User: The target is an ANTAR domain-containing protein from Rhodobacterales, possibly just one domain of it: MAKEEELIRLERELVDTRNAAVAMILGMAEGIVSSPAGREELASGFEAAAKDADQVTKRLATLVSLALRNGGRC

The starting binder is a nanobody: EVQLVESGGGLVQPGGSLRLSCAASGFSISTYDMAWFRQAPGKEREFVAESIAGGFTNYGASVVGRFTMSRDDSKNTVYLQMNSLRAEDTAVYYCAALSLLSTSGEFDYWGQGTLVTVSS

Where do they meet?

Expert: The site is mostly helical. Numbering each chain sequentially, the binder's T31, A53, G54 and L100 meet the target stretch from E11 to N19. The binder's D33 forms salt bridges with target R18 and R59, and its E50 also pairs with R59. Framework residue F47 and much of CDR2 cover the target from L63 to the loop at C74. All structures and binding effects here come from computation, not measurement. Each candidate is compared with the template, the best design so far.

User: What does Y59W do in the binder's CDR2?

Expert: Y59W scores about level with the template, which stays. Tyrosine and tryptophan both hydrogen-bond to target N70 through the backbone, which probably explains why the larger ring matters little.

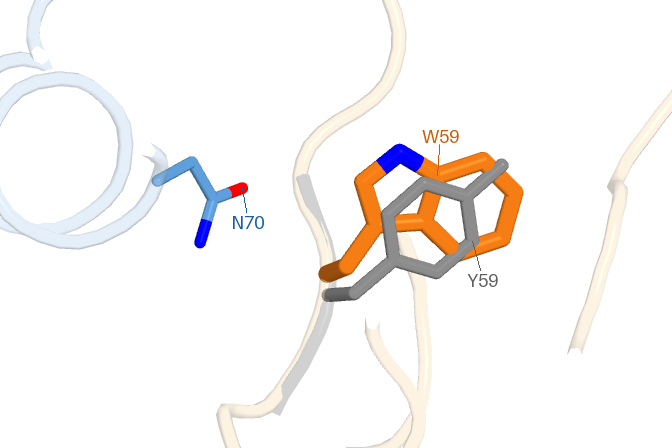
Y59W beside target N70, with the old side chain gray, the new one orange and target residues blue. Only one of the repeated predictions is pictured each time, with dashes for its possible hydrogen bonds; the discussion ignores those that don't recur across predictions.

User: What about N58K/T103L?

Expert: N58K/T103L is predicted to bind far worse. In the template, N58 in CDR2 rests against target L66, while T103 in CDR3 only grazes target Q55. The candidate has no reliable pose, so its contacts are unknown, and this pair alone cannot show which substitution is responsible.

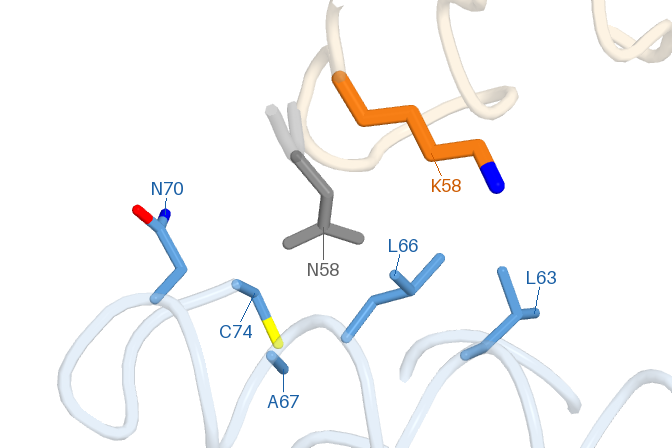
N58K with target L63, L66, A67, N70 and C74.

User: And G54W, in CDR2?

Expert: Predicted affinity is lower with G54W. The glycine's backbone hydrogen-bonds to target N19, and the tryptophan version cannot be placed with confidence. Glycine allows close approach and unusual backbone angles, either of which a bulky ring might prevent.

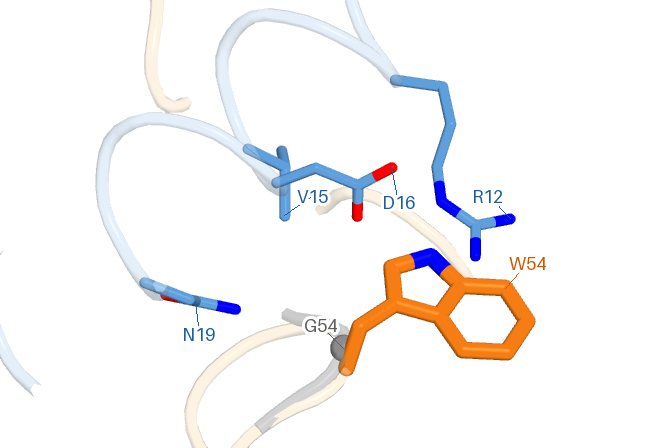
G54W with target R12, V15, D16 and N19.

User: How does Y59T/L98P fare?

Expert: Y59T/L98P is far inferior by the score. The template's Y59 makes the backbone bond to target N70, and L98 in CDR3 lies against target R59. No dependable pose emerges. Proline could distort the base of CDR3, but the threonine's share cannot be separated.

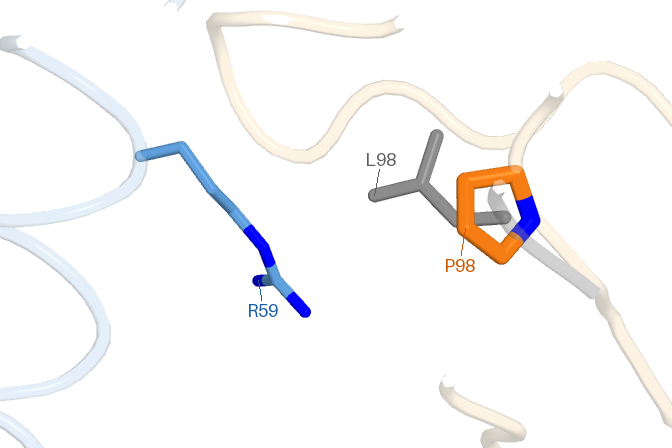
L98P near target R59, with the variant laid onto the template's pose.

User: What does N58K do by itself?

Expert: N58K is predicted to weaken binding, and its pose is uncertain. Lysine may be a poor fit where asparagine touches target L66, since it brings positive charge to a nonpolar spot near target R73. The drop is smaller than with N58K/T103L, suggesting that T103L adds a cost in that pair.

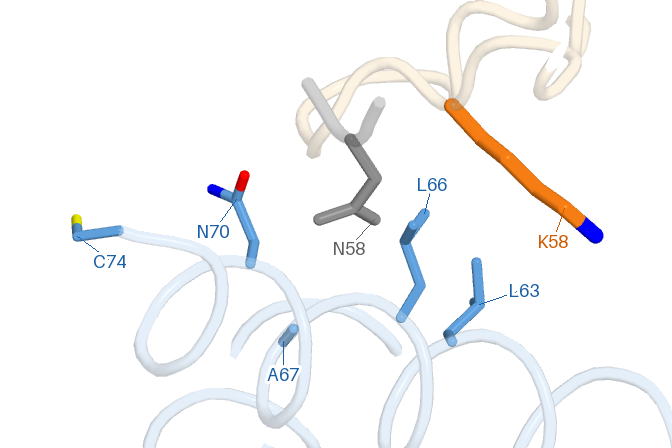
N58K alone, with target L63, L66, A67, N70 and C74.

User: What happens with T31G in CDR1?

Expert: T31G scores below the template. Threonine hydrogen-bonds to target E11 and packs against both E11 and V15. The candidate's placement is unresolved, but glycine has neither a hydroxyl nor a methyl group, so losing those interactions is a plausible cause.

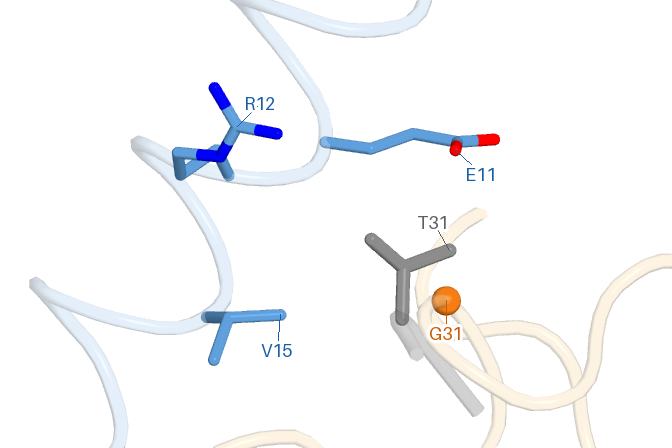
T31G with target E11, R12 and V15.

User: And D33G/F56L?

Expert: Predicted affinity is far lower for D33G/F56L, with no trustworthy pose. In the template, D33 in CDR1 bridges target R18 and R59, and F56 in CDR2 contacts target V22 and C74. Removing an acid between two arginines could be costly, though the smaller side chain at 56 may also contribute.

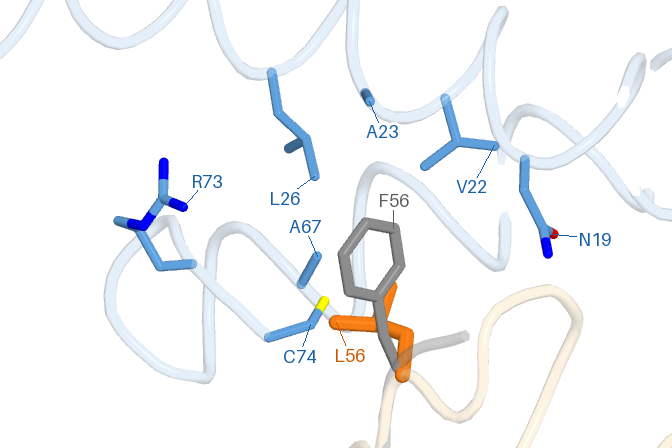
F56L laid onto the template's pose, with nearby target residues including V22, R73 and C74.

User: What comes of G55D/T103I?

Expert: G55D/T103I scores far below the template. The binder's G55 only brushes target N19, as its T103 does target Q55, and the candidate's pose is unreliable. Such light contacts do not explain the loss. Either substitution might alter the shape of its loop.

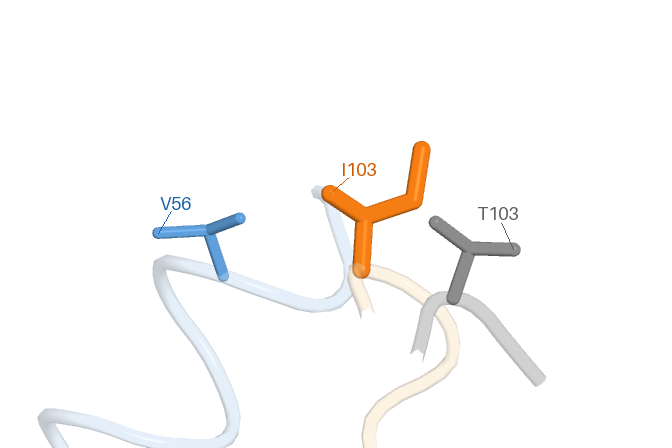
T103I beside target V56.

User: How about T31M/A53L?

Expert: T31M/A53L is predicted to bind worse. The original residues both touch target V15, while T31 hydrogen-bonds to target E11 and the A53 backbone to target N19. Methionine lacks the hydroxyl, and two larger side chains may crowd the helix. Without a credible pose or separate results, both ideas remain inferences.

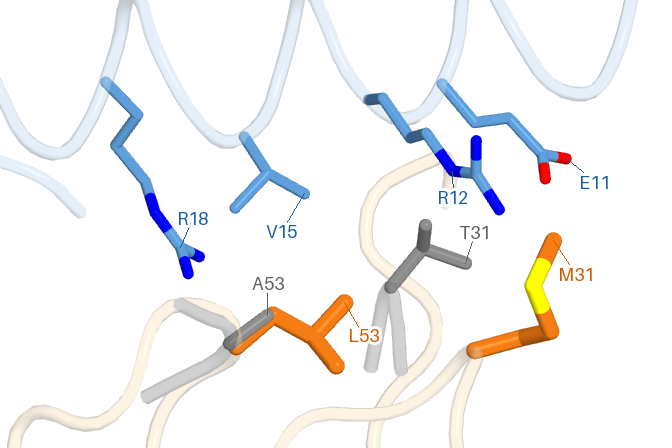
T31M/A53L with target E11, R12, V15 and R18.

User: What does L100T do in CDR3?

Expert: Predicted affinity is essentially unchanged by L100T, so the starting design remains the template. Leucine reaches target L14, V15 and R18, whereas the shorter threonine keeps only V15. Meanwhile the binder's L101 picks up target L14 and its N58 picks up target N70, which may compensate.

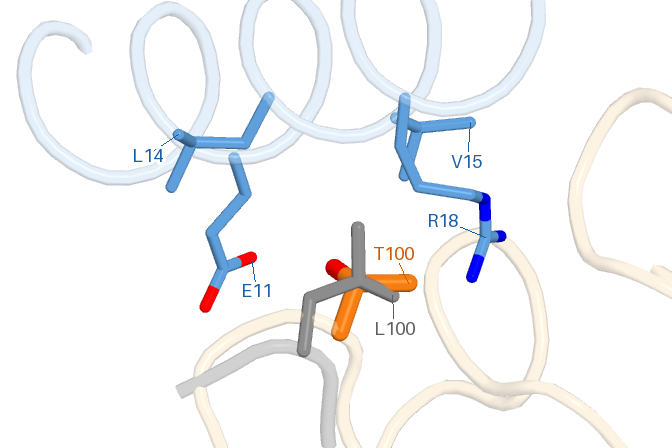
L100T with target E11, L14, V15 and R18.

User: And T57S/L98W?

Expert: T57S/L98W is predicted to bind far better and becomes the template. In CDR2, T57 skims target C74, while S57 has no lasting contact. Tryptophan at 98 lies against target R59, as leucine does. The binder's N58 also gains target N70, and its L101 gains target E11. A broad aromatic ring suits arginine's flat, charged end, making W98 a plausible source of the gain, but neither substitution is tested alone.

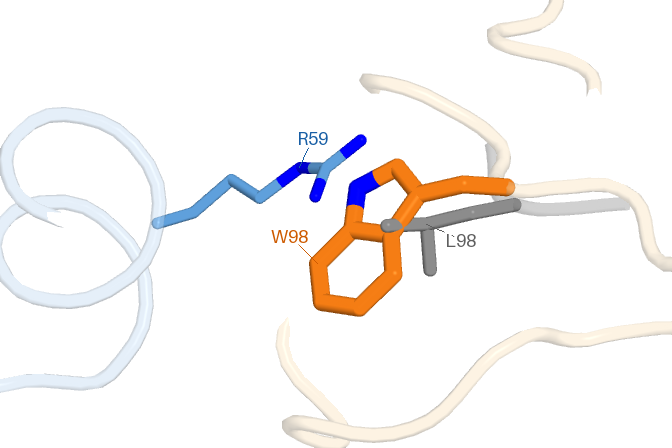
L98W against target R59.

User: What does T103P do on that template?

Expert: T103P is inferior by the score and is dropped. Threonine and proline both just graze target Q55 and V56, and the binder's F56 even gains target A67. The contacts do not account for the decline, though proline may restrict CDR3 unfavorably.

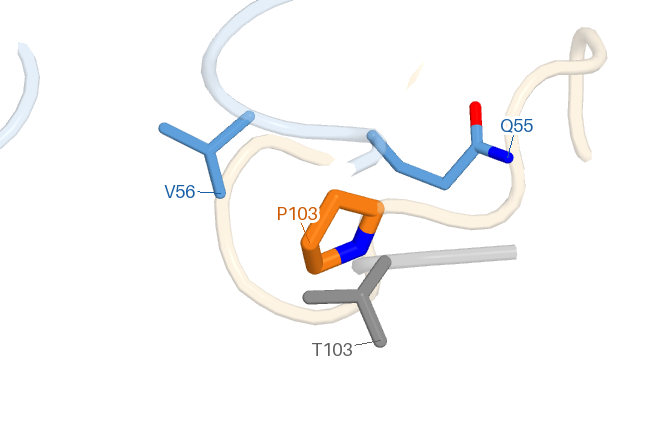
T103P with target Q55 and V56.

User: What about N58Y?

Expert: N58Y is predicted to strengthen binding and is carried forward. Asparagine touches target L66 and N70. Tyrosine keeps both, adds A67 and R73, and hydrogen-bonds to the R73 backbone, while the binder's E50 gains target L66. The ring seems suited to covering this helix end and offering a polar tip to the loop beyond. Since lysine scores below asparagine here, length alone is unlikely to be the reason.

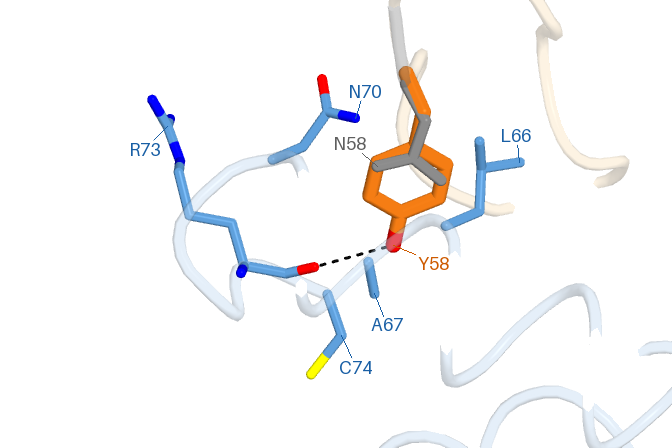
N58Y with target L66, A67, N70, R73 and C74.

User: How does F56V/L100V compare?

Expert: F56V/L100V is superior by the score and becomes the template. At binder position 56, phenylalanine touches target R73 and C74, and valine keeps only C74. At 100, valine holds target L14 and V15 but trades R18 for E11. The binder's T31 regains its hydrogen bond to target E11, and its E50 loses target L66. Compact side chains may let the loops settle better, but neither valine can be credited separately.

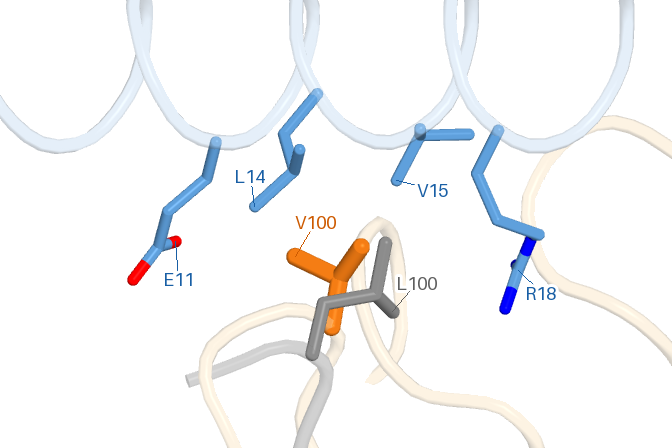
L100V with target E11, L14, V15 and R18.

User: And T31F/G55Y?

Expert: T31F/G55Y is predicted to weaken binding greatly, so the template stands. Phenylalanine at 31 keeps target E11 and R12 and reaches I8, but gives up V15 and the hydrogen bond to E11. Tyrosine at 55 packs against target N19, V22 and C74, where glycine hardly touches N19. The binder's G54 regains its backbone bond to target N19 and its L101 gains target L14, yet its V100 loses target E11 and L14. The two rings may shift the binder enough to outweigh the new contacts, though their separate effects are unknown.

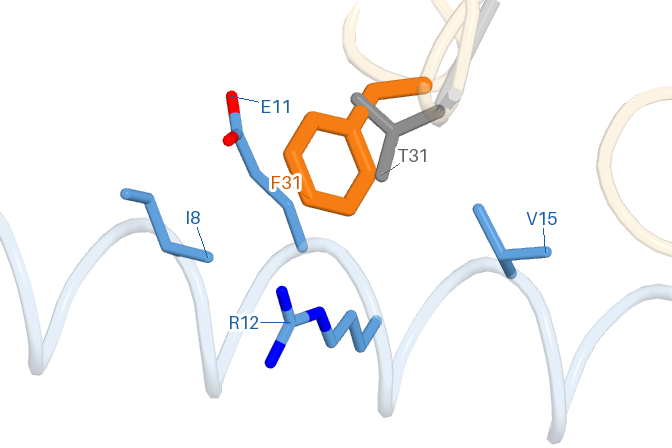
T31F with target I8, E11, R12 and V15.

User: What does S57Q do?

Expert: S57Q scores about the same as the template and is not adopted. In this template the binder's S57 hydrogen-bonds through its backbone to target R73, and glutamine does likewise, so the side chain appears to matter little.

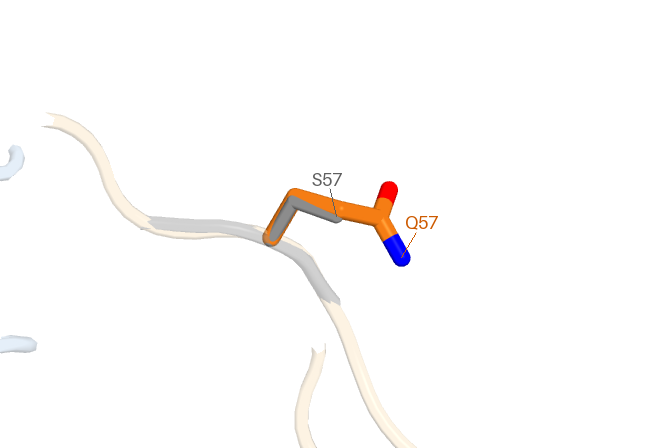
S57Q, with no target residue close enough to be drawn.

User: Which design is best overall?

Expert: The one carrying F56V/T57S/N58Y/L98W/L100V. It is predicted to bind far better than the start, with a confidently modelled interface: EVQLVESGGGLVQPGGSLRLSCAASGFSISTYDMAWFRQAPGKEREFVAESIAGGVSYYGASVVGRFTMSRDDSKNTVYLQMNSLRAEDTAVYYCAAWSVLSTSGEFDYWGQGTLVTVSS

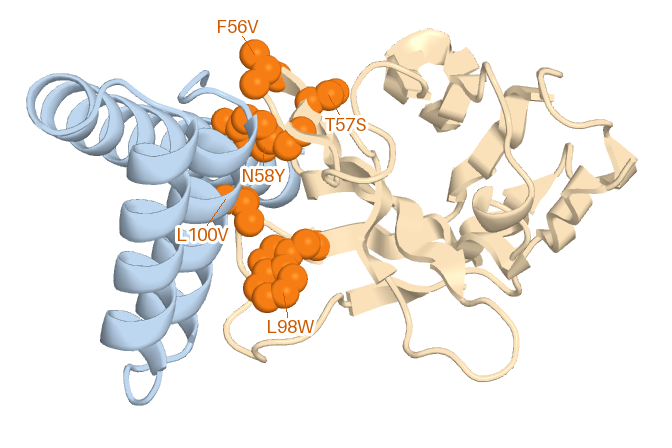
The whole final complex, with the target pale blue, the binder pale orange and the side chains that differ from the start as orange spheres.

User: So what does this target want from a binder?

Expert: The predictions favor acidic residues at binder positions 33 and 50, facing target R18 and R59, and tryptophan at 98 against R59. The acids' importance is inferred mainly from their salt bridges, and W98 is tested only together with S57. The clearest single gain is tyrosine at 58, which spans target L66 to R73, while the binder's F47 also covers L66.

Along the target helix from E11 to N19, the predictions favor small binder residues: threonine at 31 for its hydrogen bond and packing, alanine at 53, and glycine at 54 and 55, although the evidence for 53 and 55 comes from paired substitutions. Valines at 56 and 100 are favored as a pair, meeting target C74 and the E11, L14 and V15 patch respectively, with the binder's L101 also on E11. Binder positions 57 and 59 bond through the backbone and tolerate glutamine and tryptophan respectively.

The predictions argue against lysine at binder position 58, glycine at 31, tryptophan at 54 and proline at 103. On the weaker evidence of pairs, they also discourage bulk at 31, 53 or 55, losing the acid at 33, proline at 98, and leucine or isoleucine at 103.